Reshaping a helical minibinder against a bacterial response regulatory domain

Our starting design is a 67-residue minibinder that lays two helices against its target, a response regulatory domain-containing protein from unclassified bacteria. All the structures and outcomes here come from computation, with no experimental measurement behind them.

The target sequence is: MSKIKVMFSSRPKLLSDIIRNMIERQSDMIVVGEVIDPIELIFALRDTDVDVVIITPHKANGEPRICGQLLKENPKMRILILTGESESVHIYQSGSRPEKIERPTEQIIIDVIRNHN

The binder starts as: NGKETEREKRRRETKDDLVETRQQIEAVKLLIQRWAAEGNKKRLKGAQKLSKKLKKERKRFLEELAQ

The two are predicted to dock like this:
């Protein structure tokens, strides 16, 4: 089985380090890249096959305006947005309504990344 | 009083979009500088096109707020 390919944002660094360590502990996952600003994803996803993108931090409520474009160009990919020190995770994917999970545990975040769709 | 009208809500949302767009313009400017220095012509061209689009969106938001 191929590994789940994950890319994430670098800011804030403490949170991004936590996310990287969490993913790297999973035998079925690999970090394939990291971007400083989510706008860079428009370009990075053309060069790299990615299953899940994790955006941190998310400063505004609701879907960042870039998510629509990213999903249009990468329809099999999922976007996870971690808000306010990981108080919630929002899941965006093509053909589905956004989902929100309050106060996710590490295992819940891992389960979302593994998504059985 | 404490309740936001539809017009006030739209203006607040436009102000938030403007802030995000300004941040995106600055981020893309740095990508243009990086990819020009690296000789990455494909990404450079794409970033320059994106910069133009973002500046056009910035102009639209500023015009909406001027009403």
């Amino acid at each position: 089985m191929s590994k789940i390919k994950v890319m994430f944002s670098s800011r804030p660094k403490l949170l991004s380090d936590i996310i990287r360590n969490m993913i790297e502990r999973q035998s079925d996952m690999i970090v394939v890249g990291e971007v400083i600003d989510p706008i860079e994803l428009i370009f990075a996803l053309r060069d790299t096959d990615v299953d899940v993108v994790i955006i941190t931090p998310h400063k505004a409520n609701g879907e960042p305006r870039i998510c629509g474009q990213l999903l249009k160009e990468n329809p099999k990919m999922r976007i996870l947005i971690l808000t306010g020190e990981s108080e919630s995770v929002h899941i965006y994917q093509s053909g589905s309504r956004p989902e929100k999970i309050e106060r996710p545990t590490e295992q819940i975040i891992i389960d979302v990344i593994r998504n059985h769709n | 009083n404490g309740k936001e009208t539809e017009r006030e809500k739209r203006r607040r949302e436009t102000k938030d979009d403007l802030v995000e767009t300004r941040q995106q313009i600055e981020a893309v400017k740095l990508l243009i500088q990086r990819w020009a220095a690296e000789g990455n012509k494909k990404r450079l061209k794409g970033a320059q096109k994106l910069s133009k689009k973002l500046k056009k969106e910035r102009k639209r938001f500023l015009e909406e707020l001027a009403q």

On the first helix, binder Q24 and V28 rest on target I39, A27 on target D37, and W35 on target F43. Binder L31 and R34 meet target E40, the arginine through a salt bridge. On the second helix, binder L50 covers target I39 and F43, while binder R43 lies against F43 and pairs with target D47. Binder D17, E20, T21 and E57 gather around target R65.

Each candidate is compared with the parent, meaning the best design so far. Substitutions are always in the binder.

We begin with E20→D and E57→R, replacing two glutamates that form salt bridges with target R65. The candidate scores below the parent. D20 turns to target K59, R57 brings a positive charge close to R65, and binder T21 loses its hydrogen bond there. Trading two attractions to R65 for a repulsion is a plausible cause.

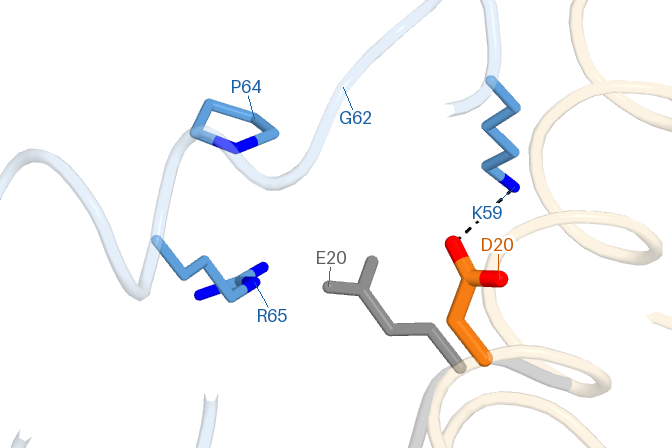
E20→D near target K59, G62, P64 and R65, with the old side chain in gray, the new one in orange and target residues in blue. Throughout, dashed lines are the polar contacts of just the one model drawn; the text counts only contacts that most of the models share.

Next come D17→Q, at another salt bridge to target R65, and A27→L, where alanine sits against target D37. The modelled interface deteriorates sharply, and no reliable binding arrangement emerges. Leucine may be too bulky here, but we cannot separate that from the lost charge.

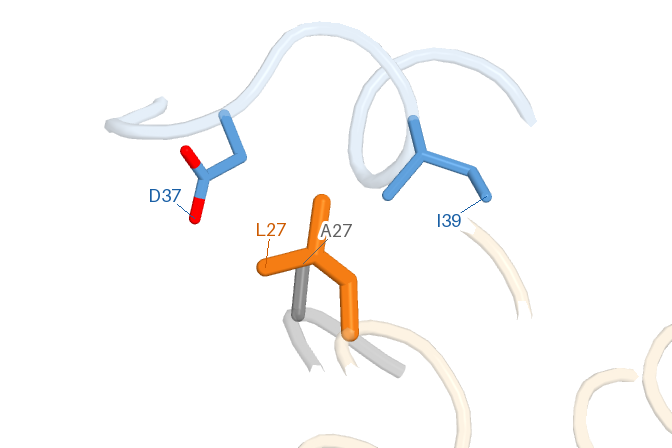
A27→L beside target D37 and I39.

Q24→E alters a glutamine that rests on target I39. Predicted affinity rises. Glutamate, nearly identical in shape, keeps that contact and adds a salt bridge to target R65, which probably explains the gain. This candidate becomes the parent.

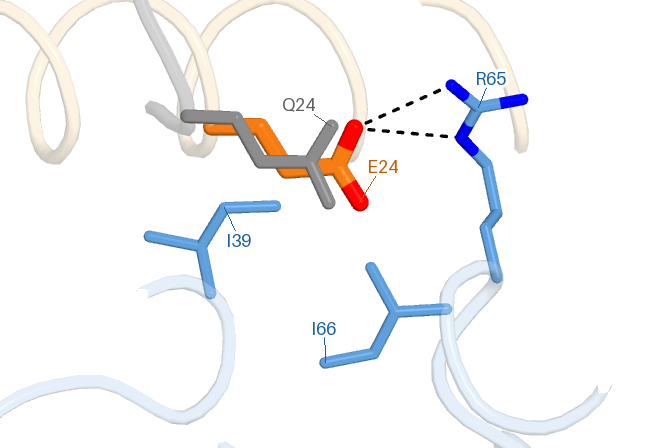
Q24→E with target I39, R65 and I66.

R43→K replaces the arginine that touches both F43 and D47 on the target. The modelled interaction gets much weaker. Lysine keeps the salt bridge but leaves the aromatic ring, perhaps because it lacks arginine's broad, flat end. Elsewhere, binder R34 loses its bridge to target E40, and binder E24 approaches the like charge of target D37.

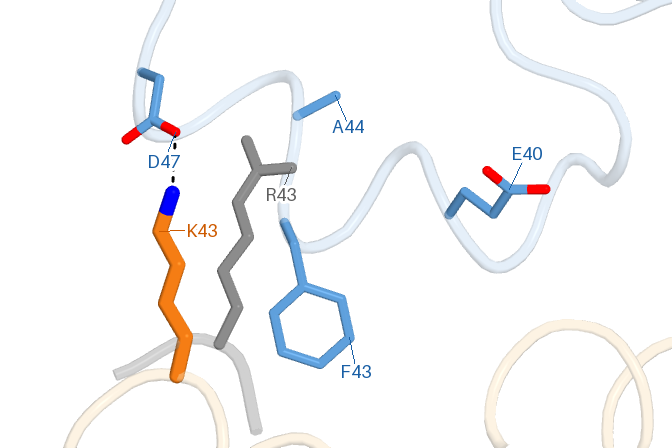
R43→K with target E40, F43, A44 and D47.

Now E24→Q removes the newly acquired charge partner of target R65, while F61→Y changes a residue that only grazes that arginine. This pair scores below the parent. Y61 remains marginal, and Q24 keeps target I39 but loses the salt bridge. Although binder D17 picks up a bridge to R65, the result fits the earlier preference for glutamate at position 24.

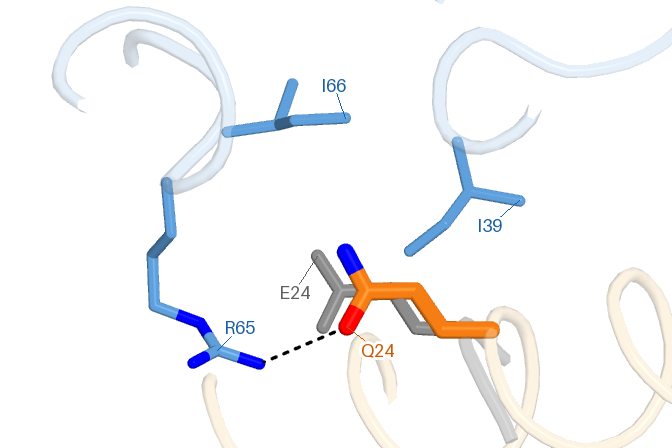
E24→Q with target I39, R65 and I66.

D16→N changes a residue with no lasting target contact, and L54→Y one that just brushes target R65. The modelled interface improves. N16 still has no regular partner, but Y54 lies against target I39 and hydrogen bonds to target Q69. Binder A27 and L31 settle onto I39 as V28 and L50 leave it. Tyrosine, with a ring for packing and a polar tip, is the likelier contributor, though it is not tested alone. Both substitutions carry forward.

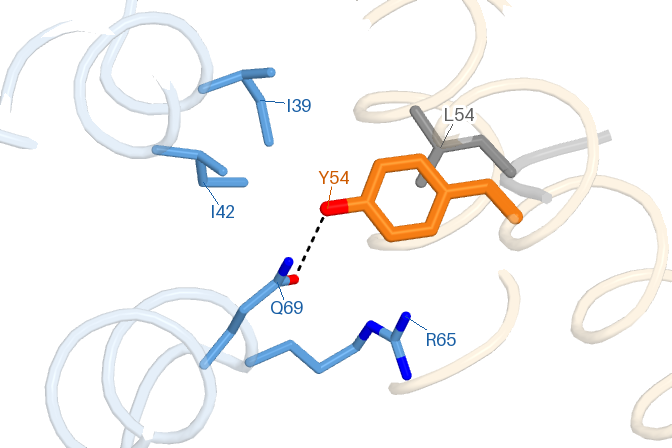
L54→Y among target I39, I42, R65 and Q69.

In this parent, binder E20 lies against target P64 and R65 and hydrogen bonds to the R65 backbone, while binder A27 touches target I39. With E20→K and A27→L, predicted affinity falls steeply, and the model cannot place the binder with confidence. Lysine could be repelled by R65. Leucine at 27 has also now appeared in two unsettled complexes, which suggests crowding without proving it.

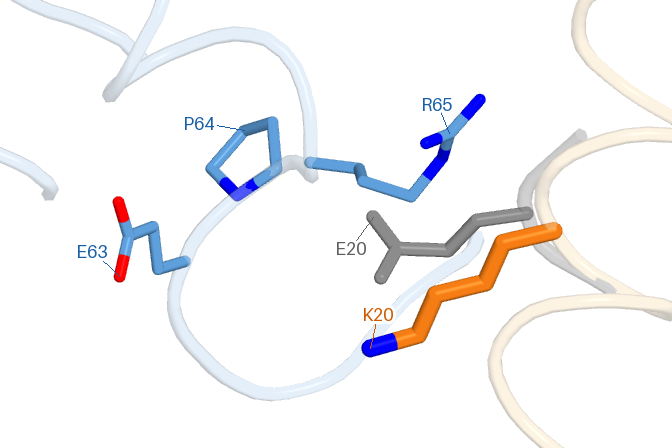
E20→K near target E63, P64 and R65.

Consider D17→Q together with R43→K. The aspartate rests on target R65, and the arginine spans target F43 and D47. The result scores far below the parent. Q17 preserves its contact, whereas K43 again keeps D47 and loses F43. Given its earlier effect alone, lysine could account for much of the decline.

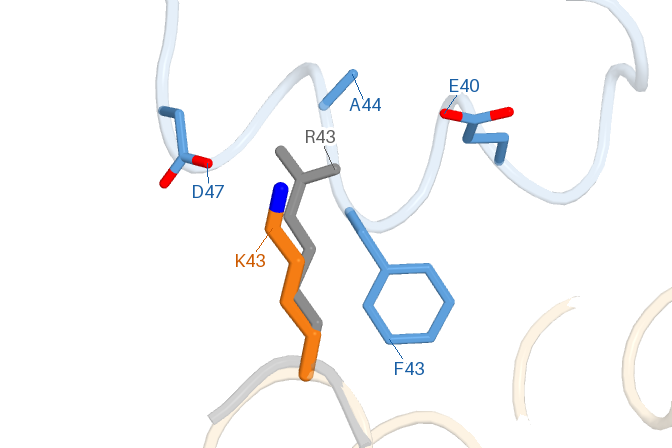
R43→K beside target E40, F43, A44 and D47.

Y54→F and E57→W change the binder's hydrogen bond donor to target Q69 and one of its salt bridges to target R65. Here the modelled interaction weakens greatly. F54 still covers target I39 and W57 leans on R65, but both polar links are gone, and binder L31 and W35 each lose a contact. Aromatic packing seems a poor replacement for those links, even with a new hydrogen bond from binder Q23 to target K59.

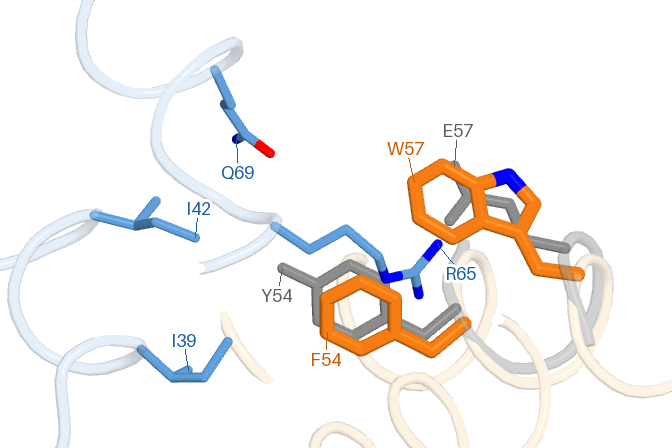
Y54→F and E57→W with target I39, I42, R65 and Q69.

E24→Y puts a ring where glutamate touches target I39 and pairs with target R65. The modelled interface deteriorates markedly. Tyrosine contacts both residues and even hydrogen bonds to the backbone of target I66, while binder L31 slides from I39 to target F43. These contacts apparently cannot make up for the missing negative charge.

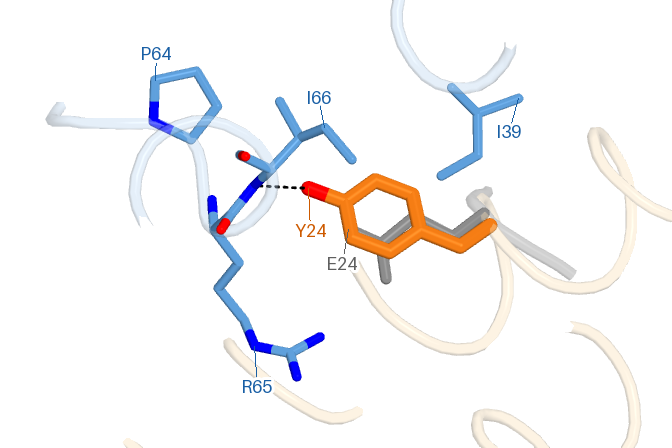
E24→Y with target I39, P64, R65 and I66.

The same E24→Y is then combined with L31→R, at a leucine that lies on target I39 and E40. Predicted affinity drops a long way. R31 forms salt bridges with target D37 and E40, but binder R34 loses its own bridge to E40, and Y24 moves to target P38 and I66. The new charge pairs do not rescue the tyrosine, and their own value remains unclear.

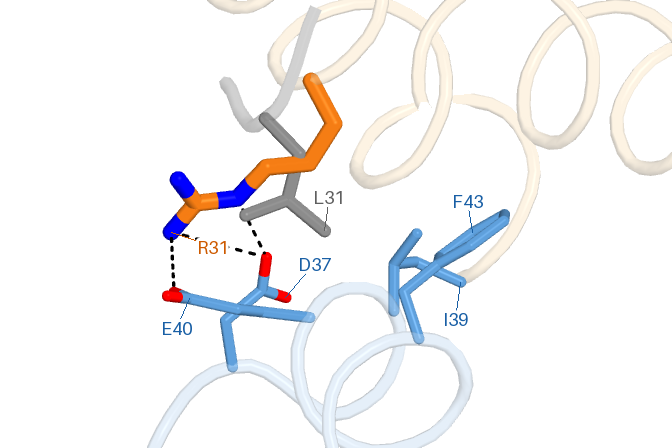
L31→R with target D37, I39, E40 and F43.

E20→A and E24→T shorten two side chains, one bonded to the backbone of target R65 and the other paired with its charge. This candidate scores well below the parent. A20 only skims target N61 and G62, and T24 retains just target I39, from which binder A27 and L31 withdraw. Losing both holds on R65 is the likely cost.

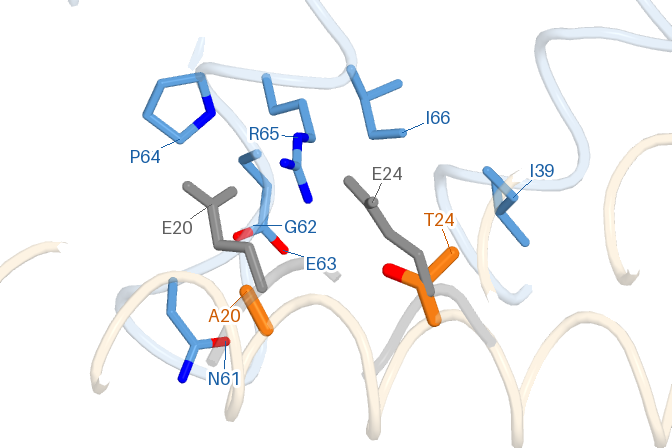
E20→A and E24→T with target I39 and the stretch from N61 to I66.

E20→Q changes that backbone-bonded glutamate again, this time with T21→V, at a threonine that now hardly reaches target R65. The modelled interaction gets stronger. Q20 hydrogen bonds to the backbone of target N61, E63 and R65, and V21 packs against R65. An amide can donate hydrogen bonds as well as accept them, which probably suits this loop, while valine offers a nonpolar surface to the arginine's stalk. Either or both may matter, and both enter the parent.

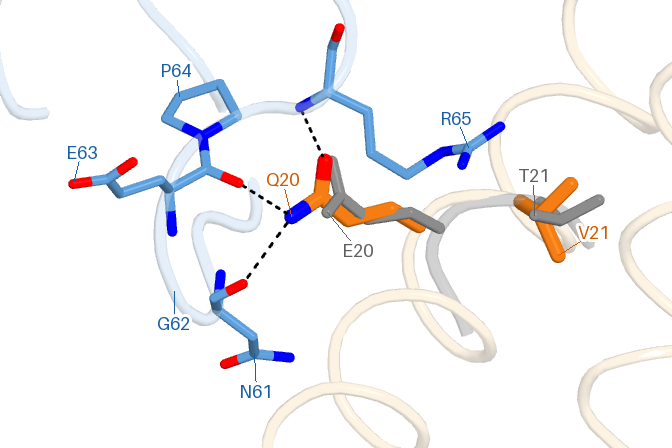
E20→Q and T21→V along target N61, G62, E63, P64 and R65.

D17→A and V19→A trim an aspartate resting on target R65 and a valine at the fringe of target N61. Predicted affinity is essentially unchanged. A17 keeps only a faint contact and A19 has no steady one, so neither original side chain appears essential. The parent stays.

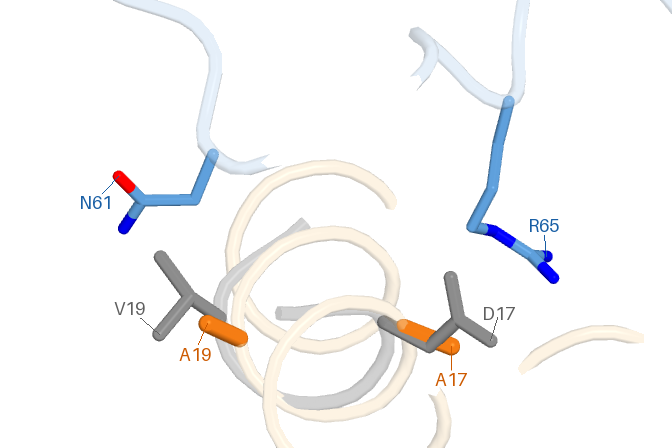
D17→A and V19→A near target N61 and R65.

K56→R exchanges a lysine that makes no sustained contact with the target. The candidate scores about level with the parent and is not adopted. Arginine finds no partner either, and keeping the same charge away from the interface would be expected to do little.

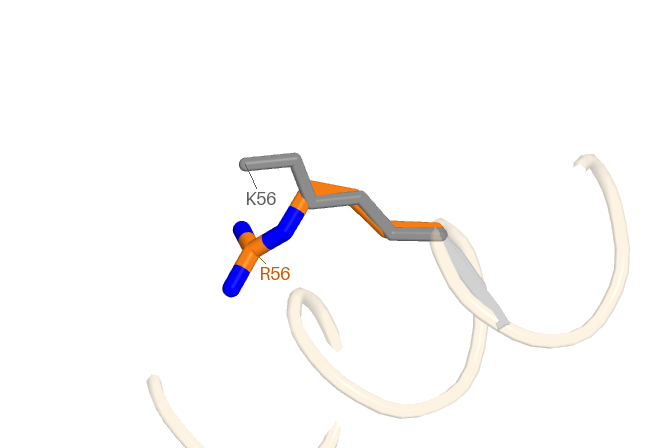
K56→R, with no target residue close enough to be drawn.

R43→H returns to the arginine spanning target F43 and D47. The modelled interaction gets weaker. Histidine maintains the contact with F43 but offers D47 a hydrogen bond in place of a salt bridge. Being shorter and mostly neutral, it probably does only part of arginine's job.

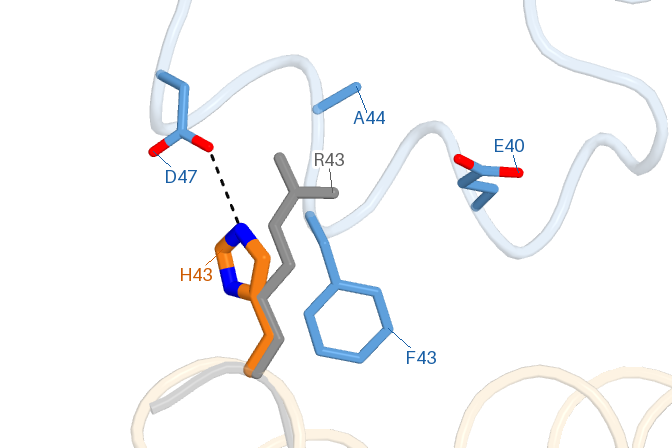
R43→H with target E40, F43, A44 and D47.

Q20→M and R43→I put hydrophobic residues where the binder bonds to the target's loop backbone and where it meets target F43 and D47. The candidate scores far below the parent, with no dependable docking position. Neither side chain can reproduce the polar bonds it replaces, so the complex may have lost an anchor at each end.

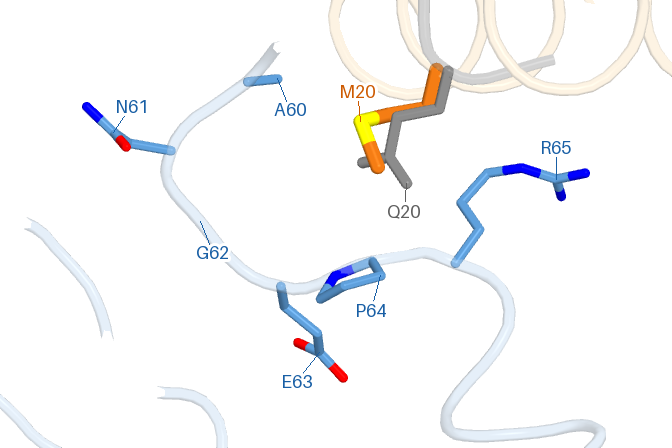
Q20→M beside the target stretch from A60 to R65.

R43→E reverses the charge of the residue touching target F43 and D47. Predicted affinity falls. Glutamate has no bridge to D47 and scarcely meets F43, and binder L31 shifts from target I39 onto that ring. Arginine's advantage seems to lie in making both contacts, although the contacts do not explain why lysine, in earlier parents, costs more than this reversal.

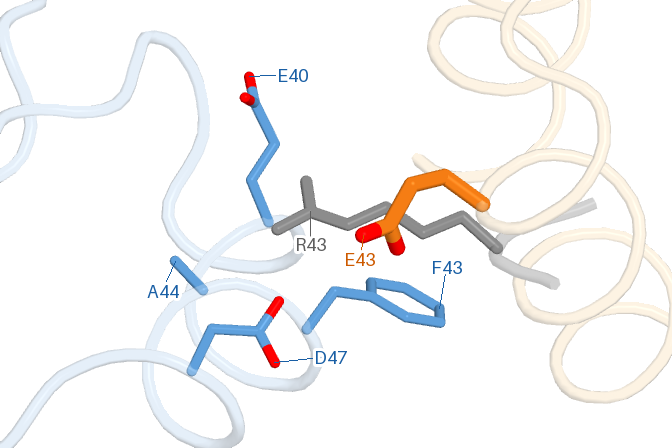
R43→E with target E40, F43, A44 and D47.

E24→A and E57→D shorten the two glutamates that form salt bridges to target R65. The modelled interface deteriorates severely. A24 barely reaches target I39, D57 has no stable contact, and binder V21 slips off R65. Aspartate keeps the charge but appears too short to deliver it, though its share of the loss is not isolated.

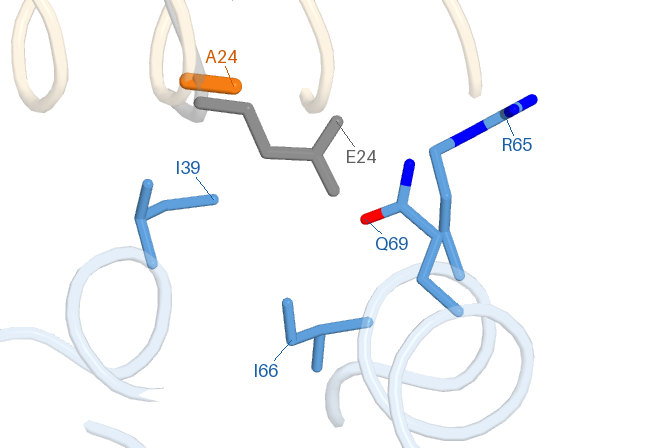
E24→A with target I39, R65, I66 and Q69.

The best design overall therefore carries D16→N, E20→Q, T21→V, Q24→E and L54→Y. It scores far above the starting design, and its interface is predicted with confidence, with binder N16 now resting against target N61.

Its sequence is: NGKETEREKRRRETKNDLVQVRQEIEAVKLLIQRWAAEGNKKRLKGAQKLSKKYKKERKRFLEELAQ

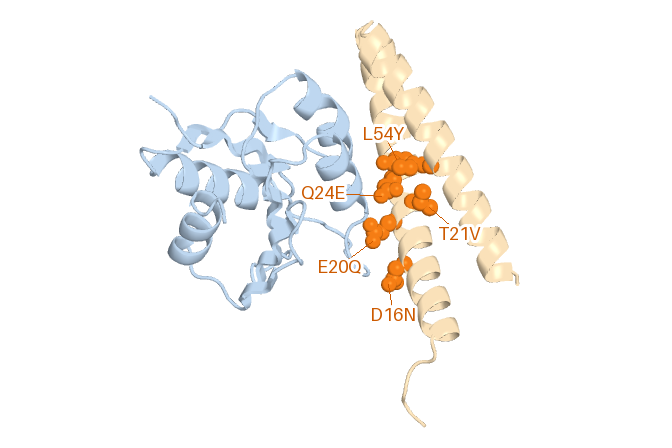
The whole final complex, with the target in pale blue, the binder in pale orange and side chains that differ from the start as orange spheres.

So what does this target want? The predictions favor surrounding target R65 with long acidic side chains at binder positions 24 and 57, with the clearest evidence for E24. Beside them, they favor glutamine at 20 for the loop backbone, paired with valine at 21. Target I39 is covered by binder A27, L31 and Y54, whose hydroxyl also reaches target Q69. At the far end, the predictions favor arginine at binder 43 to engage both target F43 and D47, with binder W35 and L50 around the ring and R34 paired with target E40.

Binder positions 17, 19 and 56 look tolerant of the modest changes that left the prediction level. The modelled results argue against removing the charge at 24 or replacing arginine at 43, even with lysine. Less directly, since these come only in pairs, they argue against a bulky residue at 27, a positive charge facing target R65, and hydrophobic side chains in place of the polar anchors.